# Side-chain swaps in a minibinder against an archaeal S26 peptidase

The target is a peptidase S26 domain-containing protein from Archaea, and the sequence used here may be a single domain of it. Its binding site is built mostly from loops and helical segments, with aromatic rings lying beside polar and acidic groups.

Target sequence: MQRFIAVISGDSMWPTYNDGDRITCTASHDALRVGSIVVFEHPFHSGLNVIKRVASMDETTVFVEGDQPDPTSSDDSHNFGSILRTSILGVAVEDSTDE

Starting minibinder, 85 residues: QNYRDYSKEEILDLLKKEGLDVEERLKELIVLFRNPYITKLGDVWVNYTFKLVFKDGSVQYVSLHIEVDKETGAIRRVRLIEYNQ

Folding the sequences together gives this model.
């Protein structure tokens, strides 16, 4: 089983997520697409995991951004460029339904 | 779209204004990423990521978010993000 819980820190995914929200993620990339919410290691901050939305993607990379409309509230691909798909640790699953 | 490249001196001034005064310690400022863009609401931004190499050999990564006035190009807001090292 390749699931884990991401705990949201900060406001970069507001209003989709609030600080302290617990989000179920799968390590599988099977559901990865534009609009997916992903967890990845920050490219310039070793050991820092971040959560953002995939705004665009190609075969090897994704461009990620926060949902927060204030650009200063999200450290994302606008700041550091696209990330490798292989750096994605997990993809958020839709509301858990147990179905 | 009313943005421009900022000189090293201007970047160091912005860092200092945001609380990161590195001039005496800094050996080299390296631009890793520069992204001018326009939001859906028409706001103009220029975002940077820098690698700061210090005289003692240590390194710090930082980002600056710079919002500019689309009419004049004047800086409206600046936000500094310091990455832990």
């Amino acid at each position: 089983m390749q699931r884990f819980i991401a705990v949201i820190s900060g406001d970069s995914m507001w209003p989709t997520y609030n600080d302290g929200d617990r989000i179920t993620c799968t390590a599988s990339h099977d559901a990865l697409r534009v609009g997916s919410i992903v967890v990845f290691e920050h490219p310039f901050h070793s050991g820092l995991n971040v959560i953002k939305r995939v705004a665009s993607m190609d075969e090897t990379t994704v461009f990620v951004e926060g949902d927060q409309p204030d650009p200063t509230s999200s450290d994302d691909s606008h700041n550091f460029g696209s990330i490798l798909r292989t750096s994605i640790l997990g993809v958020a699953v839709e509301d858990s339904t147990d179905e | 779209q009313n943005y421009r490249d900022y000189s090293k001196e201007e970047i160091l001034d912005l860092l200092k204004k945001e609380g990161l005064d590195v001039e005496e310690r800094l050996k080299e400022l390296i631009v890793l990423f520069r992204n001018p863009y326009i939001t859906k609401l028409g706001d103009v931004w220029v975002n940077y990521t820098f690698k700061l190499v210090f005289k003692d050999g240590s390194v710090q990564y930082v980002s600056l978010h710079i919002e500019v006035d689309k009419e004049t190009g004047a800086i409206r807001r600046v936000r500094l993000i310091e990455y832990n090292q």

The binder meets the site with side chains from four β-strands. These face target His42, Phe44 and His45, along with much of the stretch from Asp70 to Gly81. All structures and changes in binding described here come from computation, not from experiment.

Each mutant carries one swap in the binder and is compared with the reference, meaning the best design so far. The starting design is the first reference, and a swap is carried forward only when its mutant takes over that role.

## 1. Phe33Ser

Q: Binder Phe33, on strand 1, rests against target Asn79, Phe80 and Gly81. What happens when serine takes its place?

A: Computed binding goes down. The mutant cannot be placed on the target with confidence, so its contacts are unknown. Serine is probably too small to cover the surface that the ring covers.

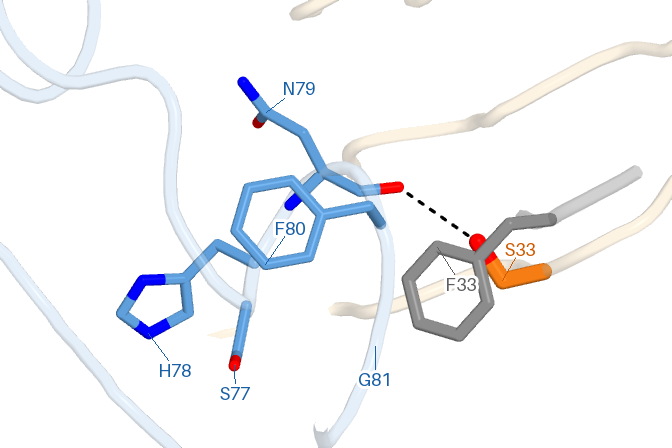
Phe33Ser, with the old side chain in gray, the new one in orange, and target residues including Asn79, Phe80 and Gly81 in blue. Here and below, any dashes link polar atoms that lie close in one sampled model; the description keeps to bonds found in a majority of the models.

## 2. Arg79Ile

Q: On strand 4, binder Arg79 lies against target Thr72 and hydrogen-bonds to its backbone. How does isoleucine compare?

A: The swap is predicted to be neutral, and the reference stays. Ile79 still touches Thr72 but cannot form the hydrogen bond. Either that bond adds little with arginine, or nonpolar contact makes up for it.

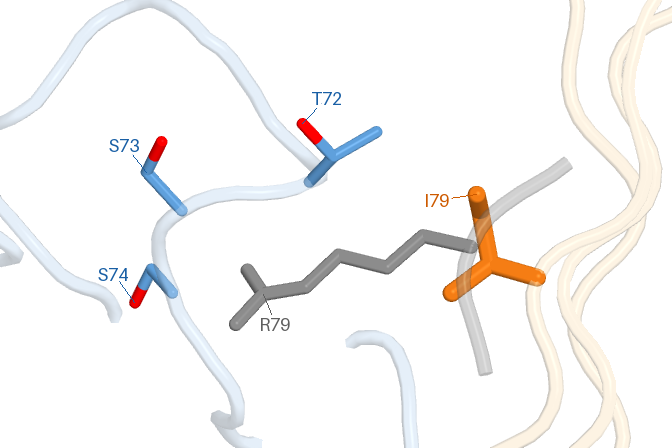
Arg79Ile beside target Thr72, Ser73 and Ser74.

## 3. Arg79His

Q: What if the same Arg79, with its contact and backbone hydrogen bond to target Thr72, becomes histidine?

A: The modelled interaction gets stronger, and this mutant becomes the reference. His79 keeps both interactions with Thr72. Elsewhere, binder Phe33 gains contact with target His78 and binder Ser63 with target Asn79, while binder Tyr83 leaves target His45. A compact ring may do arginine's job with less flexibility to give up on binding.

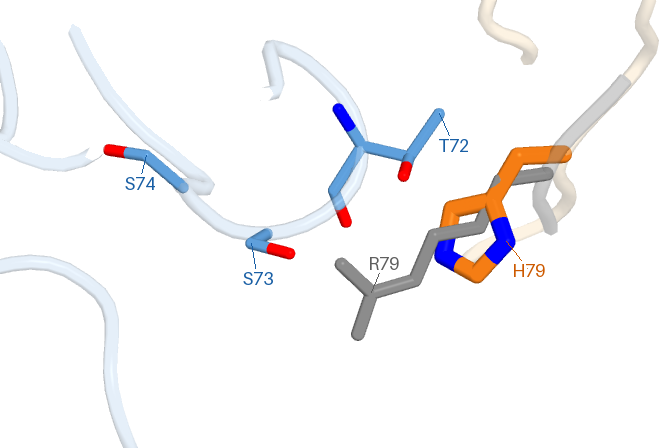
Arg79His with target Thr72, Ser73 and Ser74.

## 4. Tyr83Trp

Q: Binder Tyr83, on strand 4, touches target His42, Phe44 and Asp75 and hydrogen-bonds to that aspartate. What does tryptophan do here?

A: The predicted effect is strongly negative, and no reliable bound arrangement emerges. One plausible reason is that the wider double ring does not fit the space that tyrosine occupies.

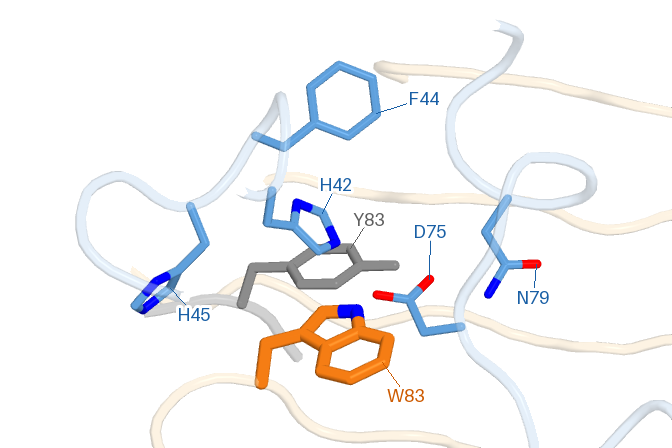
Tyr83Trp among target His42, Phe44, His45 and Asp75.

## 5. Thr49Gln

Q: Binder Thr49, on strand 2, contacts target Phe44 and hydrogen-bonds to the backbone of target Asn79. How does the longer glutamine fare?

A: Computed binding holds about level, so threonine stays. Gln49 still meets Phe44 but lacks the hydrogen bond. Binder Phe33 also loses target His78, binder Ser63 loses target Asn79, and binder His65 loses its bond to the backbone of target Pro71. The contacts do not explain why these losses cost so little.

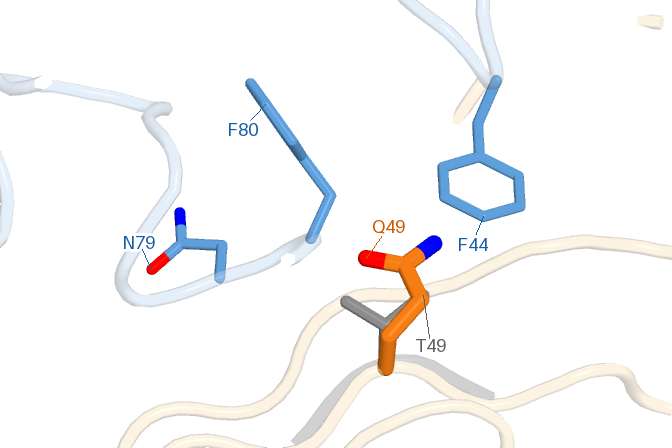
Thr49Gln near target Phe44, Asn79 and Phe80.

## 6. Leu32Lys

Q: Binder Leu32, on strand 1, leans on target Phe44. What follows from swapping it for a charged lysine?

A: The modelled interaction is essentially unchanged, and the swap is not kept. Lys32 only grazes Phe44, and binder Phe33 loses contact with target His78. The leucine's contact therefore seems to be a minor one.

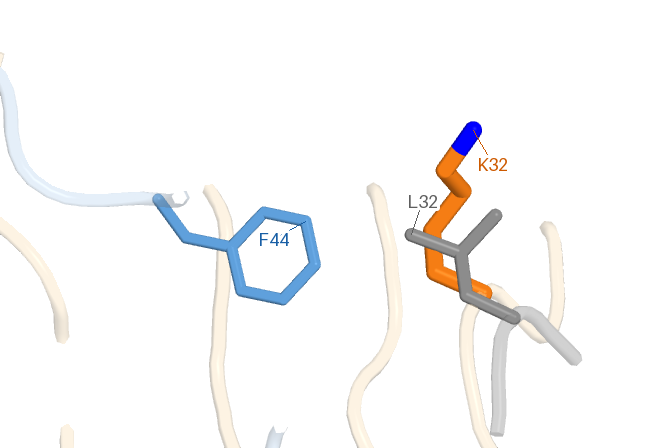
Leu32Lys next to target Phe44.

## 7. His79Thr

Q: In the reference, binder His79 touches target Thr72 and bonds to its backbone. What is the effect of threonine at this strand 4 position?

A: This swap is predicted to be deleterious. Thr79 stays against Thr72 without the hydrogen bond. Also gone are the contacts of binder Phe33 with target His78 and binder Ser63 with target Asn79, and the bond from binder His65 to target Pro71. Like isoleucine, threonine may lack the shape and reach with which histidine settles this region.

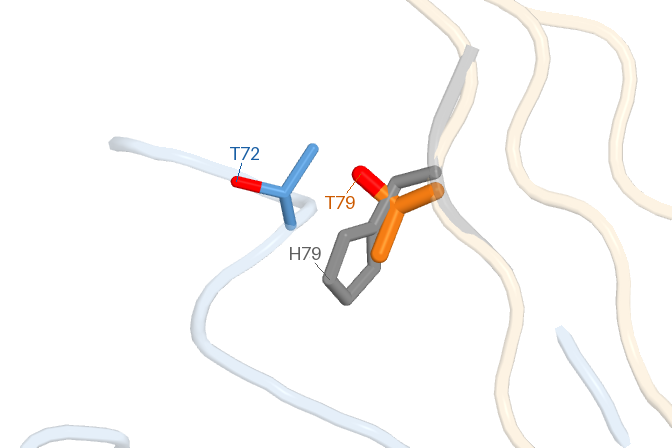
His79Thr alongside target Thr72.

## 8. Asn35Arg

Q: Binder Asn35, on strand 1, sits against target His78 and hydrogen-bonds to its backbone. What happens with arginine?

A: The modelled interaction gets weaker, and the mutant's position on the target is uncertain. Arginine can donate hydrogen bonds too, but it is probably too long to reproduce the close approach of a short amide to the backbone.

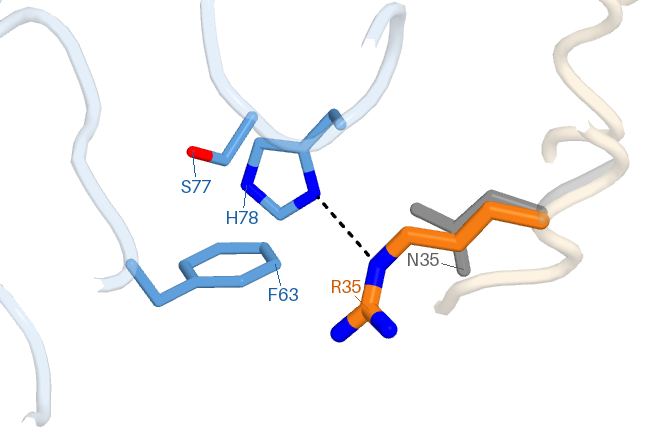
Asn35Arg with target Phe63, Ser77 and His78.

## 9. Thr49Asn

Q: Binder Thr49 touches target Phe44 and bonds to the backbone of target Asn79. Does asparagine change anything?

A: The predicted effect is neutral, leaving the reference in place. Asn49 keeps the Phe44 contact and drops the hydrogen bond. Binder Phe33, His65 and Asn84 lose their links to target His78, Pro71 and His45, respectively. Since both amides match threonine, its backbone bond appears dispensable.

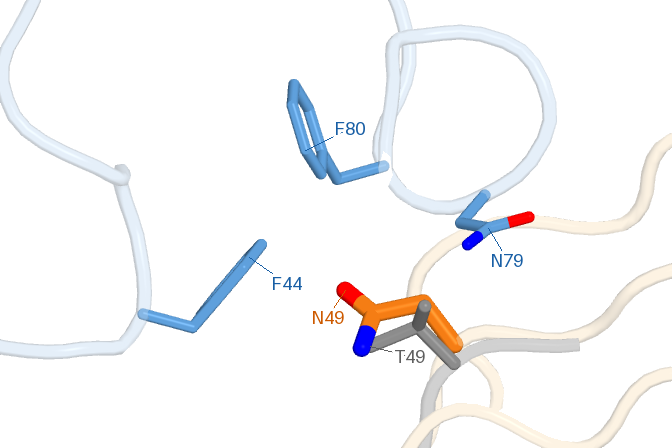
Thr49Asn beside target Phe44, Asn79 and Phe80.

## 10. Tyr83Phe

Q: Binder Tyr83 contacts target His42, Phe44 and Asp75, with a hydrogen bond to the last. What does phenylalanine, the same ring without a hydroxyl, do?

A: Computed binding stays about the same, and tyrosine is retained. Phe83 touches target His45 instead of tyrosine's partners, while binder Asn84 loses His45 and binder Ser63 loses target Asn79. The bond to Asp75 apparently adds little, perhaps because water can serve the aspartate equally well.

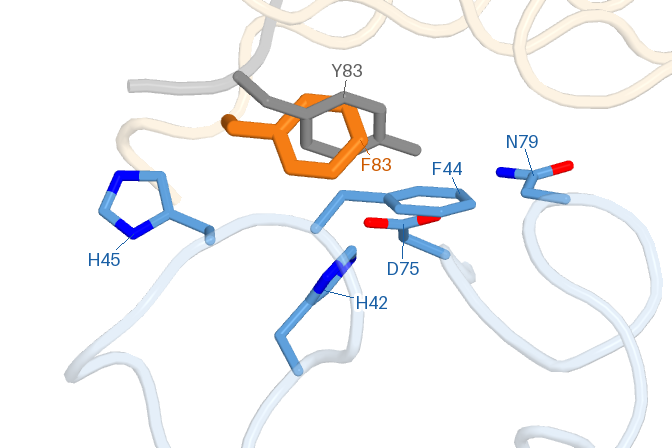
Tyr83Phe with target His42, Phe44, His45 and Asp75.

## 11. Phe33His

Q: In the reference, binder Phe33 spans target His78, Asn79, Phe80 and Gly81. How does the more polar ring of histidine compare?

A: It is predicted to be neutral and is not carried forward. His33 covers Asn79, Phe80 and Gly81 but not His78, which gains a further hydrogen bond from binder Asn35. Unlike serine, histidine seems to have enough bulk for this surface.

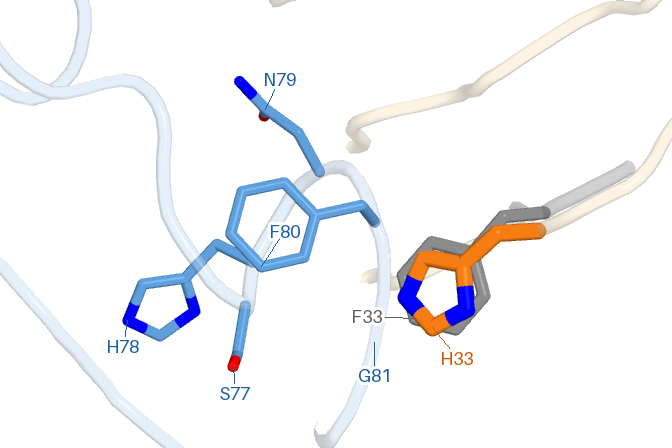
Phe33His by target His78, Asn79, Phe80 and Gly81.

## 12. Tyr83Lys

Q: What if lysine replaces binder Tyr83, which lies against target His42, Phe44 and Asp75 and bonds to that aspartate?

A: There is no clear change in computed binding, so the reference stands. Lys83 makes no lasting contact with the target, even with Asp75 nearby. Binder Ser63 and Asn84 also lose target Asn79 and His45, respectively. This suggests that tyrosine's contacts are expendable and that tryptophan's difficulty is its bulk.

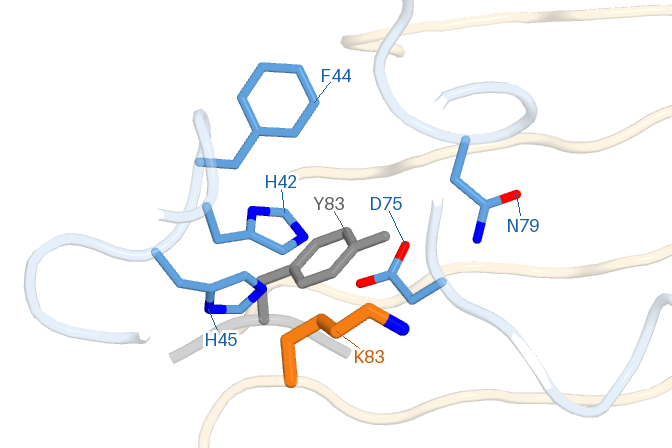
Tyr83Lys near target His42, Phe44, His45 and Asp75.

## 13. Ser63Gln

Q: Binder Ser63, on strand 3, touches target Asn79. What comes of lengthening it to glutamine?

A: The predicted effect is negative, and the model gives no trustworthy complex. Binder Phe33, Asn47 and His65 already surround target Asn79, so a longer side chain may crowd them.

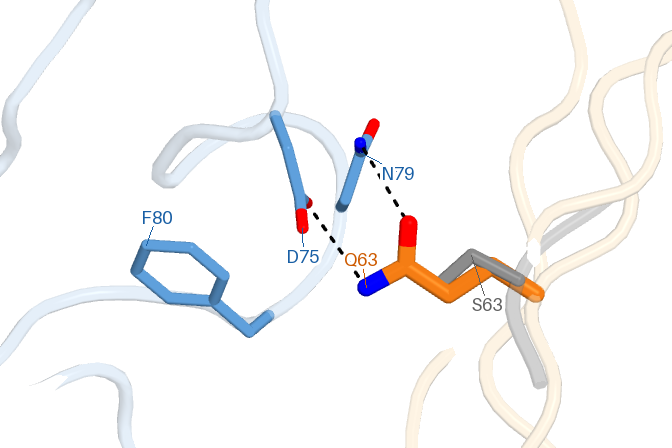
Ser63Gln with target Asp75, Asn79 and Phe80.

## 14. Phe33Val

Q: Binder Phe33 lies along the target from His78 to Gly81. How does valine, branched and without a ring, perform?

A: The modelled interaction is about as strong as before, and phenylalanine stays. Val33 reaches only Asn79 and Phe80. Taken with serine and histidine, this suggests that the position needs enough side chain to cover these residues, whether aromatic or not.

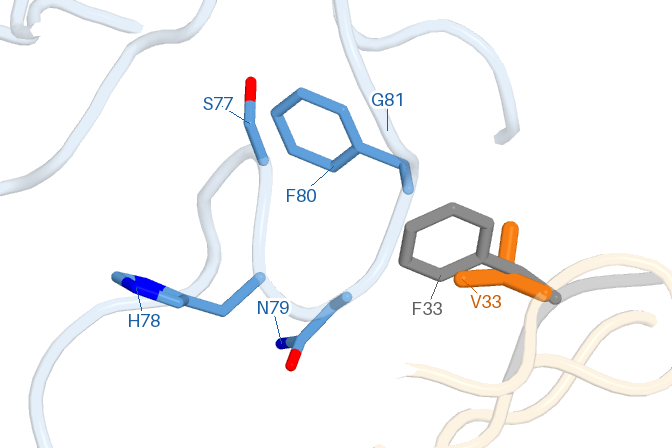
Phe33Val alongside target His78, Asn79, Phe80 and Gly81.

## 15. Thr49Leu

Q: Binder Thr49 meets target Phe44 and hydrogen-bonds to the backbone of target Asn79. What does nonpolar leucine do at this strand 2 position?

A: Computed binding goes up sharply, making this mutant, which also carries His79, the reference. Leu49 gives up the hydrogen bond and contacts both target Phe44 and Phe80. Binder Thr39 now touches target Pro71, and binder Asn47 bonds to the backbone of target His78. Meanwhile, binder Leu32 leaves Phe44, and binder Phe33 and Asn35 no longer rest against His78.

The gain probably comes from burying a hydrocarbon side chain against two aromatic rings. Threonine, glutamine and asparagine are all polar, and none of them reaches Phe80.

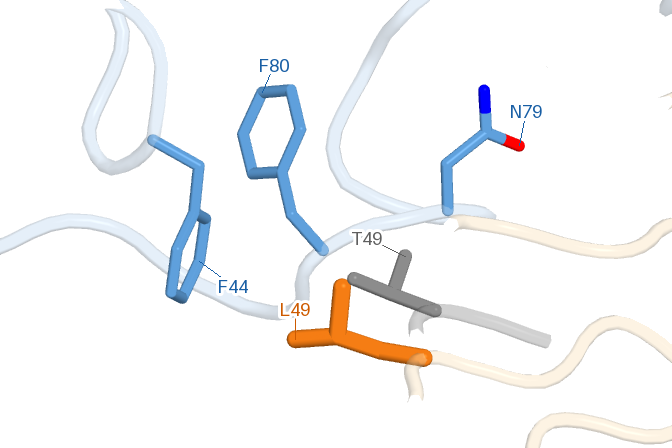
Thr49Leu with target Phe44, Asn79 and Phe80.

## 16. Asn35Trp

Q: Binder Asn35 now engages the target only through its hydrogen bond to the His78 backbone. What happens when it becomes tryptophan?

A: The modelled interaction gets much weaker. Trp35 lies against target Phe63 and His78, but the hydrogen bond disappears, as does binder Thr39's contact with target Pro71. Together with the arginine result, this points to a need for a short polar group that added surface cannot replace.

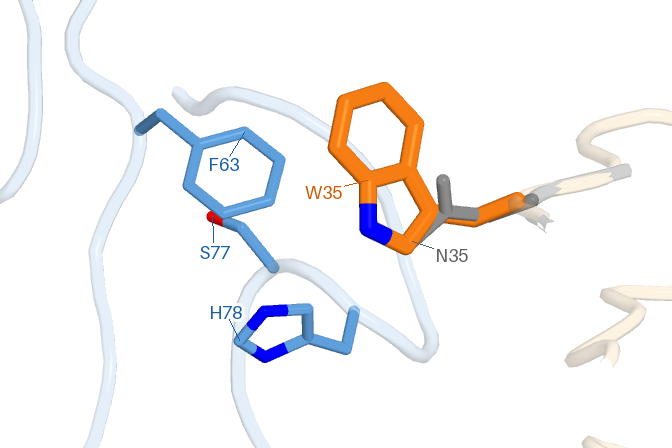
Asn35Trp beside target Phe63, Ser77 and His78.

## 17. Ile81Asn

Q: Binder Ile81, on strand 4, sits against target Asp75. How does asparagine, similar in size but polar, compare?

A: Computed binding falls. Asn81 only brushes target Asp75 and Asn79. Isoleucine likely supplies a close fit that the amide loses without gaining a hydrogen bond in return.

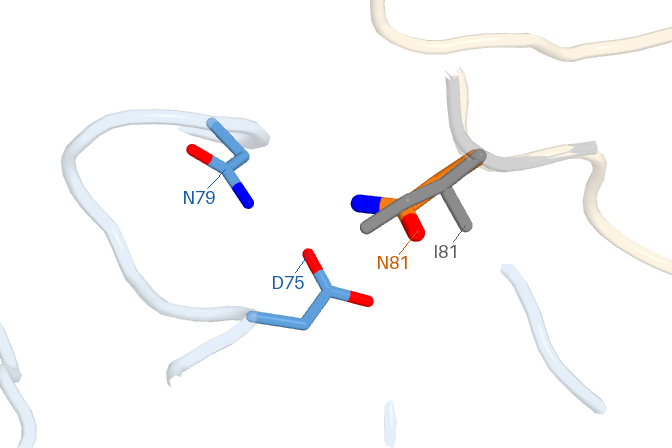
Ile81Asn near target Asp75 and Asn79.

## 18. His65Gln

Q: In the current reference, binder His65, on strand 3, touches target Asn79 and hydrogen-bonds to it. What is the effect of glutamine?

A: The swap is predicted to be beneficial, and the mutant becomes the reference. Gln65 keeps both interactions with Asn79 and bonds to the backbone of target Pro71, as histidine does in the starting design. Binder Ser63 regains contact with Asn79, while binder Thr39 leaves Pro71 and binder Asn47 loses its bond to target His78. The flexible amide may bridge Pro71 and Asn79 more easily than a rigid ring.

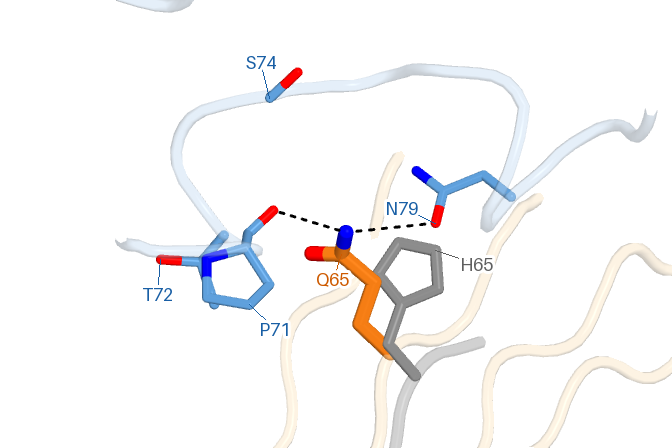
His65Gln among target Pro71, Thr72, Ser74 and Asn79.

## The best design

The best design is mutant 18, which combines Arg79His, Thr49Leu and His65Gln. Its predicted binding is far stronger than that of the starting design, and its interface is modelled with confidence.

Final sequence: QNYRDYSKEEILDLLKKEGLDVEERLKELIVLFRNPYITKLGDVWVNYLFKLVFKDGSVQYVSLQIEVDKETGAIRRVHLIEYNQ

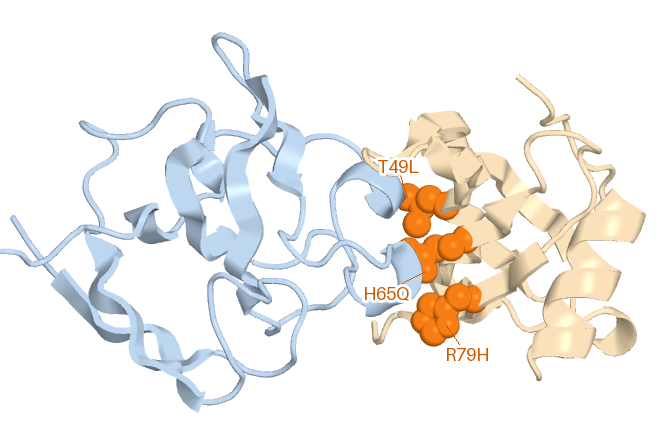
The whole final complex, with the target in pale blue, the binder in pale orange, and the changed side chains Leu49, Gln65 and His79 as orange spheres.

## What this target wants from a binder

The predictions favor a nonpolar side chain at binder position 49 that reaches both target Phe44 and Phe80, with leucine giving the largest gain. Nearby, they favor amides that meet the target's polar groups: binder Asn35 at the His78 backbone, and binder Gln65 between Pro71 and Asn79. Histidine is preferred at binder position 79, against target Thr72. Its backbone hydrogen bond is absent from the final model, so its shape may be what counts.

Binder position 33 needs moderate bulk, which phenylalanine, histidine or valine can supply, and position 81 prefers isoleucine to asparagine. Positions 32 and 83 are more forgiving, as both accept lysine. Binder Tyr37, Trp45, Asn47, Tyr61 and Asn84 also contact the target, and binder Arg77 forms a salt bridge with target Asp70, but no mutant tests their importance.

The predictions argue against long or bulky replacements for binder Asn35 and Ser63, against tryptophan at position 83, and against small polar residues in place of Phe33 or Ile81.